The target is L-dopachrome isomerase from Oppiidae, possibly a single domain of the protein.

Target sequence: MPILQVYTTLARSQIPARFATNTAQLLSKLLNKPIKAMTICVNSDQIIYHGLNPGIGAPASLSTLQNIGKMSADLNRTATQELSKHFETELGIKPTDSKFVFIEITGDQLGLRGQLRSDFP

Starting minibinder sequence: SKEILRKSRGLPEIPEKDLSPDLLDILNEFRFLAKDRDPKIEYIFKIYKDGENYILTLYNVNKGYITQAFLLDKDGNILKSEFLTAKDNQ

In silico complex, binder last:
Amino acid sequence: MPILQVYTTLARSQIPARFATNTAQLLSKLLNKPIKAMTICVNSDQIIYHGLNPGIGAPASLSTLQNIGKMSADLNRTATQELSKHFETELGIKPTDSKFVFIEITGDQLGLRGQLRSDFP
Amino acid sequence: SKEILRKSRGLPEIPEKDLSPDLLDILNEFRFLAKDRDPKIEYIFKIYKDGENYILTLYNVNKGYITQAFLLDKDGNILKSEFLTAKDNQ
Repeated sequence: MPILQVYTTLARSQIPARFATNTAQLLSKLLNKPIKAMTICVNSDQIIYHGLNPGIGAPASLSTLQNIGKMSADLNRTATQELSKHFETELGIKPTDSKFVFIEITGDQLGLRGQLRSDFP
Repeated sequence: SKEILRKSRGLPEIPEKDLSPDLLDILNEFRFLAKDRDPKIEYIFKIYKDGENYILTLYNVNKGYITQAFLLDKDGNILKSEFLTAKDNQ
């Protein structure tokens, strides 16, 4: 059950109403998992400093993707490329201003319904 | 351990058509989670009434036996679970 946390400098009003749903559709394709398995959290109005591109007032993002299962370099390379393109299209954030962290987790590290994912089928 | 599985054999099964909407939602959530873990495995789910609780069994069609059993409270929270071998089904 993948979890994407998006932090962006954009104001809430600048985030398209369908952004979370459209991002879940993209992740479903990238991870070969149903959309229902996705959790997307979008945090607007953040202060973000990217030292490689420290432009004042430029739109920027920082994201983490946690997934139960293999997060290979090949998968992460594809995900970075597709998510950066998607964020540019949807949010107007250039790829140079988007950064992604990929975290492989276990079912013992995800809680749902007051239990662990590993407790369920 | 096979205590949940053994107990289920003496209890009335609730056919899917007779499930309350809340219990059907719980069943469908478990179906989804099983599919999410491994989409290649086909399961047959059965629910049994155990007083105020329920027992849920997962028959693994690929293996030909029940591989998992759960004791659930009335809200679908897992009280106990079992991962089962072919011998446990005997």

All structures and binding outcomes described here come from computation, not from experiment.

## Variant 1: D36E

D36E, in the binder's second helix, is predicted to stabilize the complex. The aspartate makes a salt bridge with target R117. Glutamate keeps it, adds another with target K33, hydrogen-bonds to the backbone of target M1, and lies against M1, P34 and A37. Binder R37 also gains a hydrogen bond to the backbone of target R117. The extra methylene probably lets the carboxylate reach both basic side chains. This variant becomes the parent.

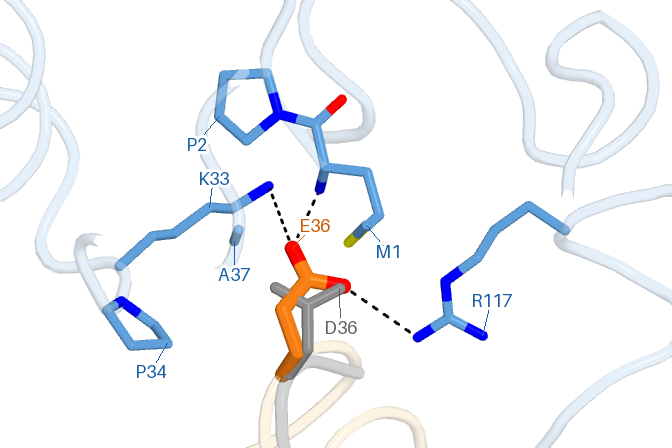
D36E, with the old side chain in gray, the new one in orange, and target residues including M1, K33 and R117 in blue. These views use one predicted model apiece and draw its polar contacts as dashes; the text counts only contacts that most of the models share.

## Variant 2: E36Y

With E36Y at the same position, predicted affinity falls sharply. Tyrosine retains the contacts with target M1, P34 and A37 and hydrogen-bonds to target K33, but the salt bridges to K33 and R117 disappear. Filling the space and offering a hydrogen bond apparently cannot replace a negative charge here. The parent keeps E36.

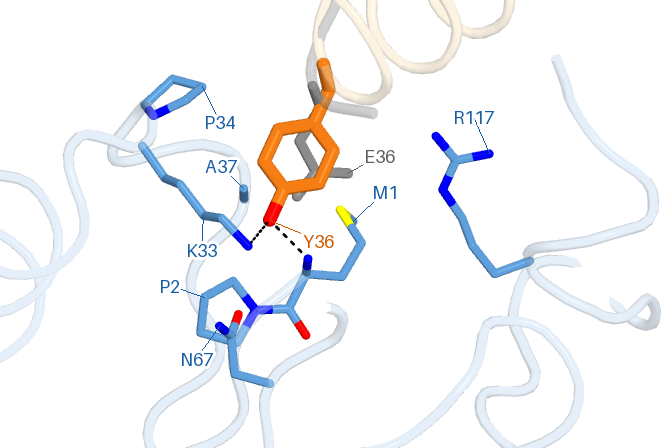
E36Y among target M1, K33, P34, A37 and R117.

## Variant 3: F32E

The helix 2 substitution F32E is predicted to be harmful. Phenylalanine rests on target P34, K36 and A37, whereas glutamate only grazes K36 and forms no salt bridge with it. The proline, the alanine and the aliphatic part of the lysine seem to offer a surface better suited to a nonpolar ring than to an acid. F32 stays.

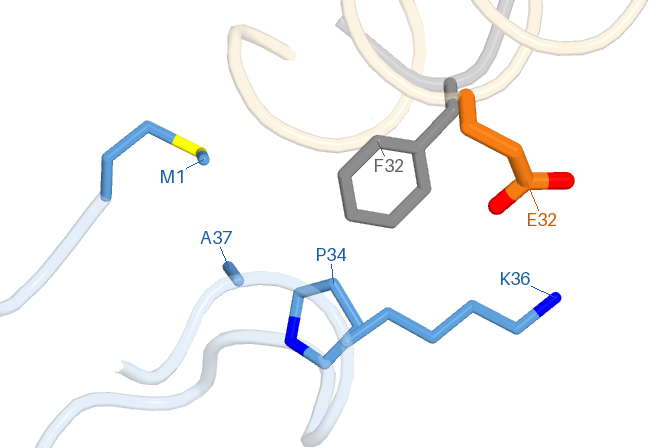
F32E beside target M1, P34, K36 and A37.

## Variant 4: E29D

E29D, earlier in helix 2, is expected to enhance affinity. Both acids form a salt bridge with target R113, so the contacts alone do not explain the gain. One possibility is that the shorter side chain gives up less freedom of movement when it pairs with the arginine. The parent now carries D29 and E36.

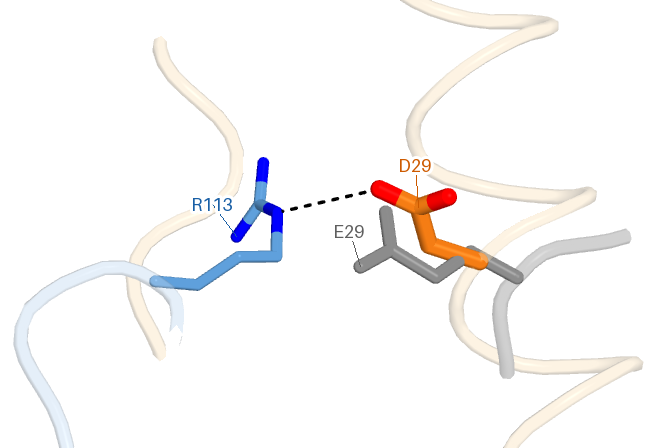
E29D next to target R113.

## Variant 5: S81V

S81V, in strand 4, makes the design much less likely to bind, by the model. Serine has no persistent target contact, while valine presses against target D119. Its neighbors rearrange: binder I78 loses target D119 and binder F70 loses target P121, although binder R37, Y43 and Q68 gain contacts. The branched side chain may shift how the sheet meets the target's C-terminal residues, at a cost in this parent. It is not kept.

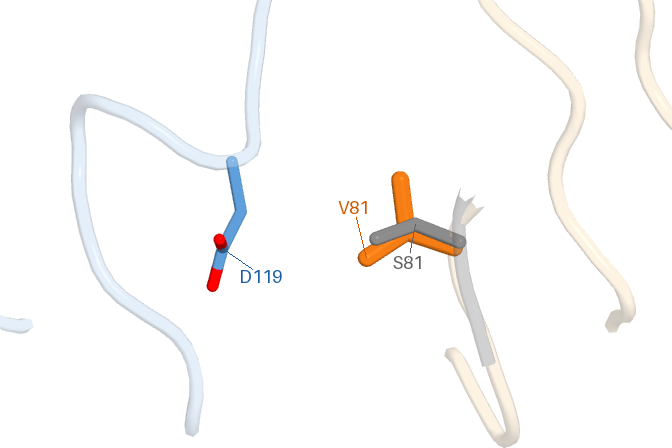
S81V near target D119, with the old binder superimposed on the new pose.

## Variant 6: A34W, F70G and G76K

Together, A34W in helix 2, F70G in strand 3 and G76K in a loop are predicted to destabilize the complex severely. In the parent, A34 and F70 both touch target P121, and G76 brushes target R113. The variant cannot be placed reliably on the target, so its contacts are unknown. Crowding by tryptophan or a strand weakened by glycine could contribute, but no substitution can be singled out. The parent is unchanged.

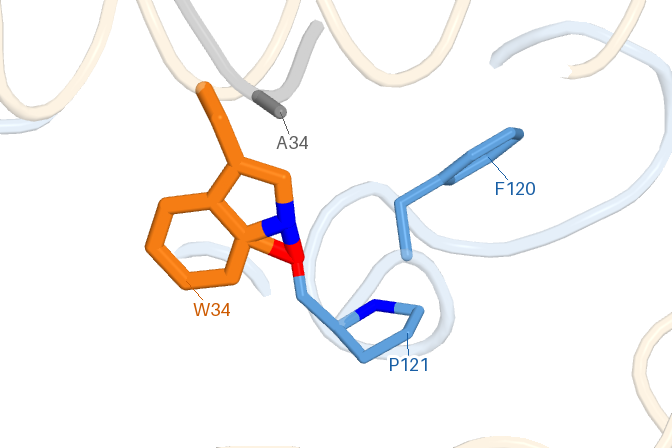
A34W with target F120 and P121.

## Variant 7: R37W

R37W, in helix 2, is expected to reduce affinity greatly. Despite lying near the like charge of target R117, the binder's arginine hydrogen-bonds to the backbone of target R117 and F120 and sits against P121. Tryptophan exchanges these interactions for packing against target I68 and R117. This parent may depend on the arginine's hold on the end of the target chain, and it retains R37.

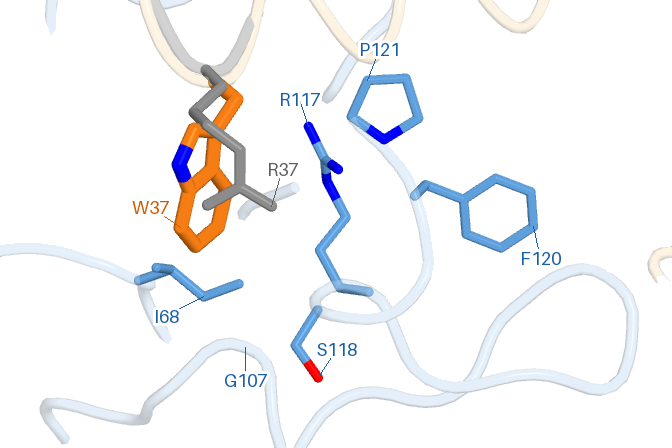
R37W with target I68, R117, F120 and P121.

## Variant 8: F32H, R37V and F70I

Combining F32H and R37V in helix 2 with F70I in strand 3 is predicted to be very harmful. In the parent, F32 covers target M1, P34, K36 and A37, R37 bonds to the target backbone, and F70 meets target P121. The model finds no dependable arrangement for the new complex. Histidine is more polar than phenylalanine and valine has no side-chain hydrogen-bond donor, but the individual effects cannot be separated. None is carried forward.

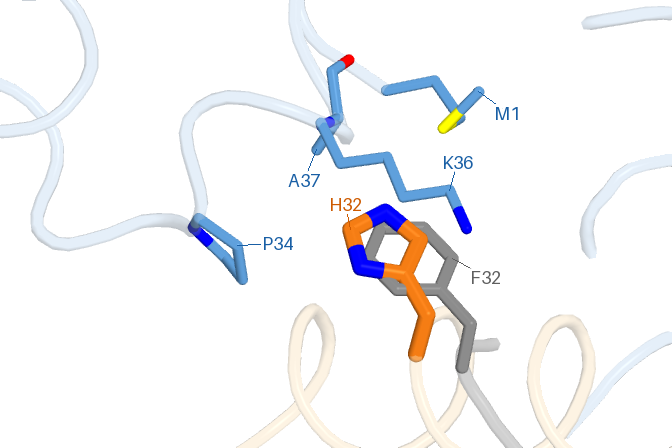
F32H with target M1, P34, K36 and A37.

## Variant 9: A34G, E36Q and G76N

When A34G and E36Q in helix 2 are joined by the loop substitution G76N, predicted affinity falls steeply. Binder G34 hardly reaches target P121, and binder N76 lacks the glycine's faint contact with target R113. Binder Q36 touches only target M1, with no salt bridges. Lost charge and a more flexible helix are both plausible causes, which this variant cannot distinguish. The parent stays as it is.

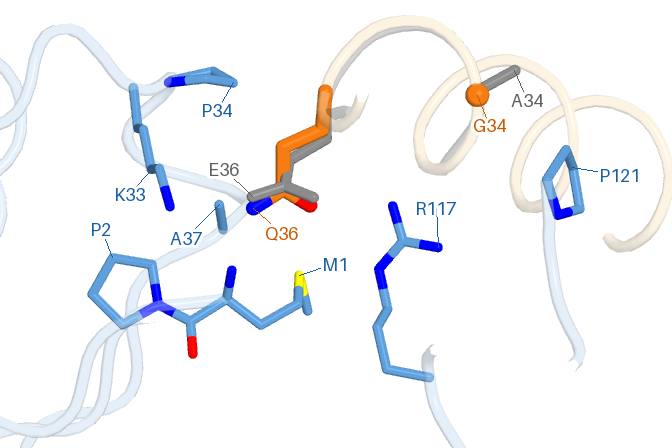
E36Q and A34G with target residues including M1, K33, R117 and P121.

## Variant 10: E36Q

On its own, E36Q is predicted to destabilize the complex strongly. Glutamine still lies against target M1 and A37, but loses the salt bridges to target K33 and R117, the hydrogen bond to M1 and the contact with P34. Since the amide is nearly the same size as the acid, charge is the likely requirement, as tyrosine also suggests. This substitution could be enough to account for the loss in variant 9. E36 remains.

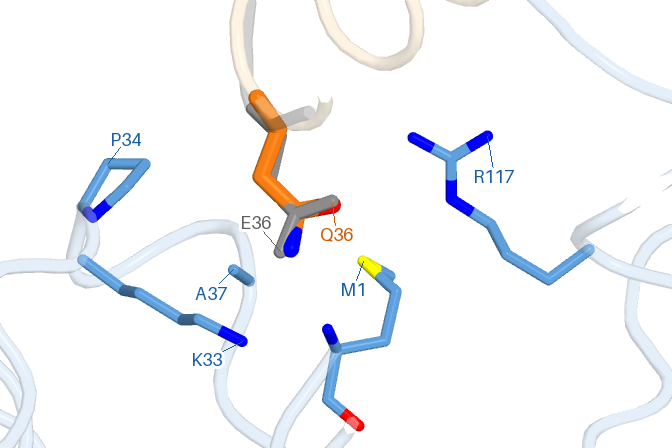
E36Q among target M1, K33, P34, A37 and R117.

## Variant 11: L58A, S81V and F83K

L58A in strand 2, with S81V and F83K in strand 4, is predicted to be harmless but brings no clear gain. Binder A58 largely withdraws from target P121, which binder Y43 and F45 now touch. Binder V81 meets target D119. Unlike the phenylalanine it replaces, binder K83 engages the target, through a salt bridge to D119 and a hydrogen bond to the S118 backbone. Since S81V alone is costly, one or both of its companions seem to compensate. The set is not adopted.

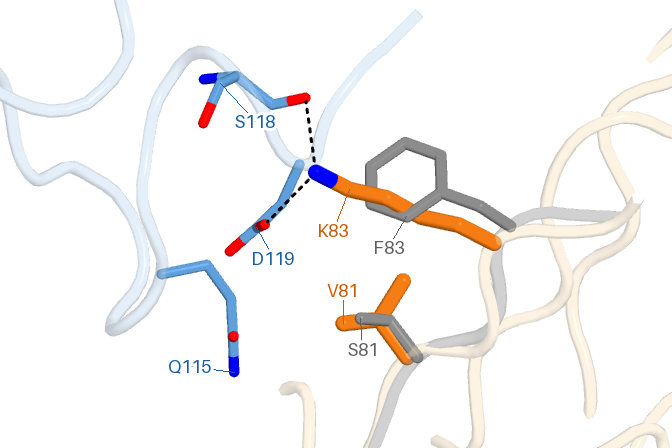
F83K and S81V near target Q115, S118 and D119, with the old binder superimposed on the new pose.

## Variant 12: F30M, L58A and F83K

With F30M in helix 2 alongside L58A and F83K, predicted affinity rises. Methionine takes over the phenylalanine's contacts with target F120 and P121. Binder A58 and F70 recede from P121 as binder Y43 meets it, and binder I26 gains contact with target R113. Binder K83 hydrogen-bonds to the backbone of target S118, this time without a salt bridge.

A flexible methionine and a smaller residue at binder position 58 may let the target's tail settle more comfortably, though no substitution is tested alone. All three enter the parent.

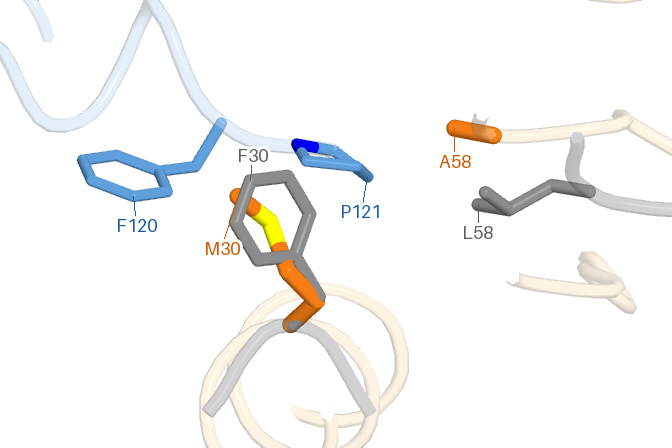
F30M and L58A beside target F120 and P121.

## Variant 13: D22P

D22P leaves predicted affinity about where it was. Neither residue makes a lasting target contact. Proline often disrupts helices, but this position lies near the beginning of helix 2, where its ring is probably easier to accommodate. The parent keeps D22.

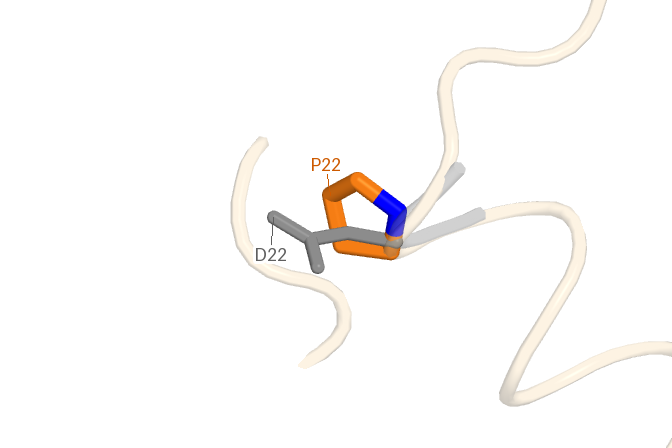
D22P, with no target residue close enough to be drawn.

## Variant 14: I78K

The loop substitution I78K is expected to reduce affinity substantially. Isoleucine nestles against target Q115 and F120. Lysine keeps the Q115 contact, adds a hydrogen bond to it and forms a salt bridge with target D119, but leaves F120. The new polar interactions apparently do not repay the loss of nonpolar packing against that ring. I78 is retained.

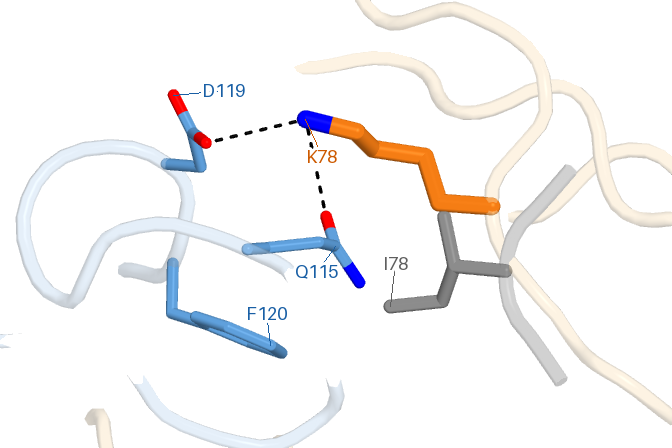
I78K with target Q115, D119 and F120.

## Variant 15: I26W

By the model, I26W in helix 2 leaves the design far less likely to bind. Isoleucine touches target R113, and tryptophan reaches both R113 and F120, while binder F32 and E36 also gain contacts. These additions do not explain the decline, though the bulky indole may strain the packing around target F120. The parent keeps I26.

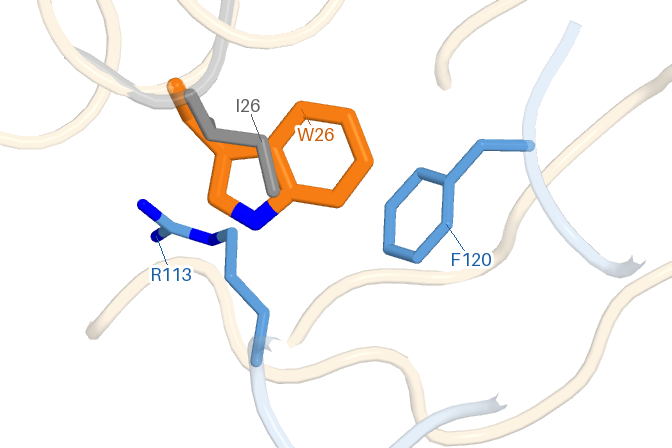
I26W beside target R113 and F120.

## Variant 16: E52D

E52D, in a binder loop, is predicted to be harmless, with no real benefit. Neither acid engages the target consistently, so shortening the side chain while preserving its charge presumably matters little to the interface. It is not carried forward.

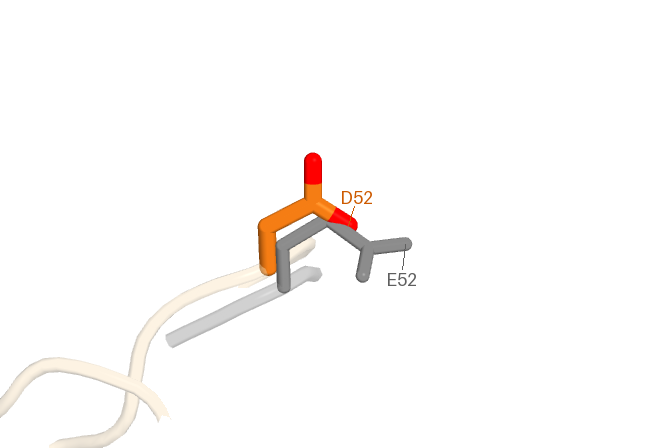
E52D, with no target residue near enough to show.

## Variant 17: R37W

R37W, now made in the parent carrying M30, A58 and K83, has little effect on predicted affinity. The arginine's hydrogen bonds to the backbone of target R117, F120 and P121 give way to tryptophan packing against target I68 and R117. A similar exchange is very costly in variant 7, so the intervening substitutions may have made the hold on the target's tail less dependent on arginine. R37 stays.

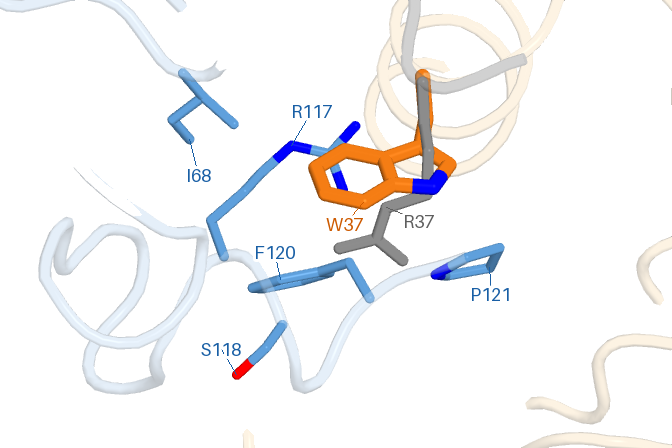
R37W with target I68, R117, S118, F120 and P121.

## Variant 18: R37K

With R37K, the design is about as likely to bind as the parent, by the model. Lysine keeps the contact with target P121 but drops the backbone hydrogen bonds, along with the close approach to the positive charge of target R117. Lost bonding and reduced repulsion may offset each other, in keeping with this parent's tolerance of tryptophan. The substitution is not adopted.

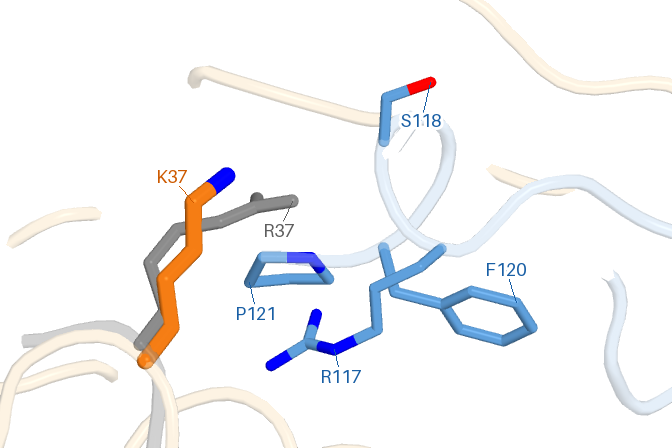
R37K near target R117, S118, F120 and P121.

## Final design

The best design overall is variant 12, which carries E29D, F30M, D36E, L58A and F83K. It is predicted to be much more likely to bind than the starting design, and its interface is modelled with confidence.

Final sequence: SKEILRKSRGLPEIPEKDLSPDLLDILNDMRFLAKERDPKIEYIFKIYKDGENYILTAYNVNKGYITQAFLLDKDGNILKSEKLTAKDNQ

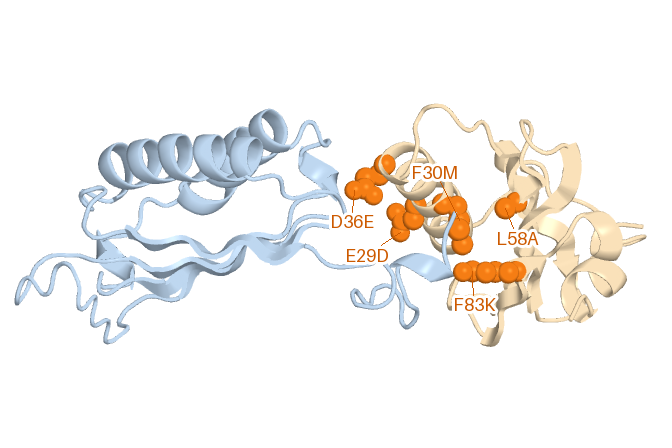
The whole final complex, with the target in pale blue, the binder in pale orange and the side chains that differ from the start as orange spheres.

## What this target wants from a binder

The predictions favor acids of suitable length facing the target's basic residues. Binder position 36 does best with glutamate, which reaches target K33, R117 and the M1 backbone. Aspartate reaches less, and neutral glutamine or tyrosine fares far worse. At binder position 29, opposite target R113, the shorter aspartate is preferred.

Nonpolar side chains carry much of the remaining modelled interface. Binder F32 covers target P34, K36 and A37, and binder I78 meets target F120. Binder L33, which is never varied, touches target M1, L112, R117 and F120. Around the target's tail, binder M30, A58 and K83 are favored as a group. Binder R37 bonds to the backbone of that tail, and can give way to lysine or tryptophan when that group is present.

The predictions argue against neutralizing binder position 36 or trading nonpolar packing for charge, as in F32E and I78K. They also disfavor tryptophan at position 26, and S81V or R37W without supporting changes nearby. Extra contacts alone are a poor guide to predicted affinity: charge, size and the surrounding residues all have to suit the site.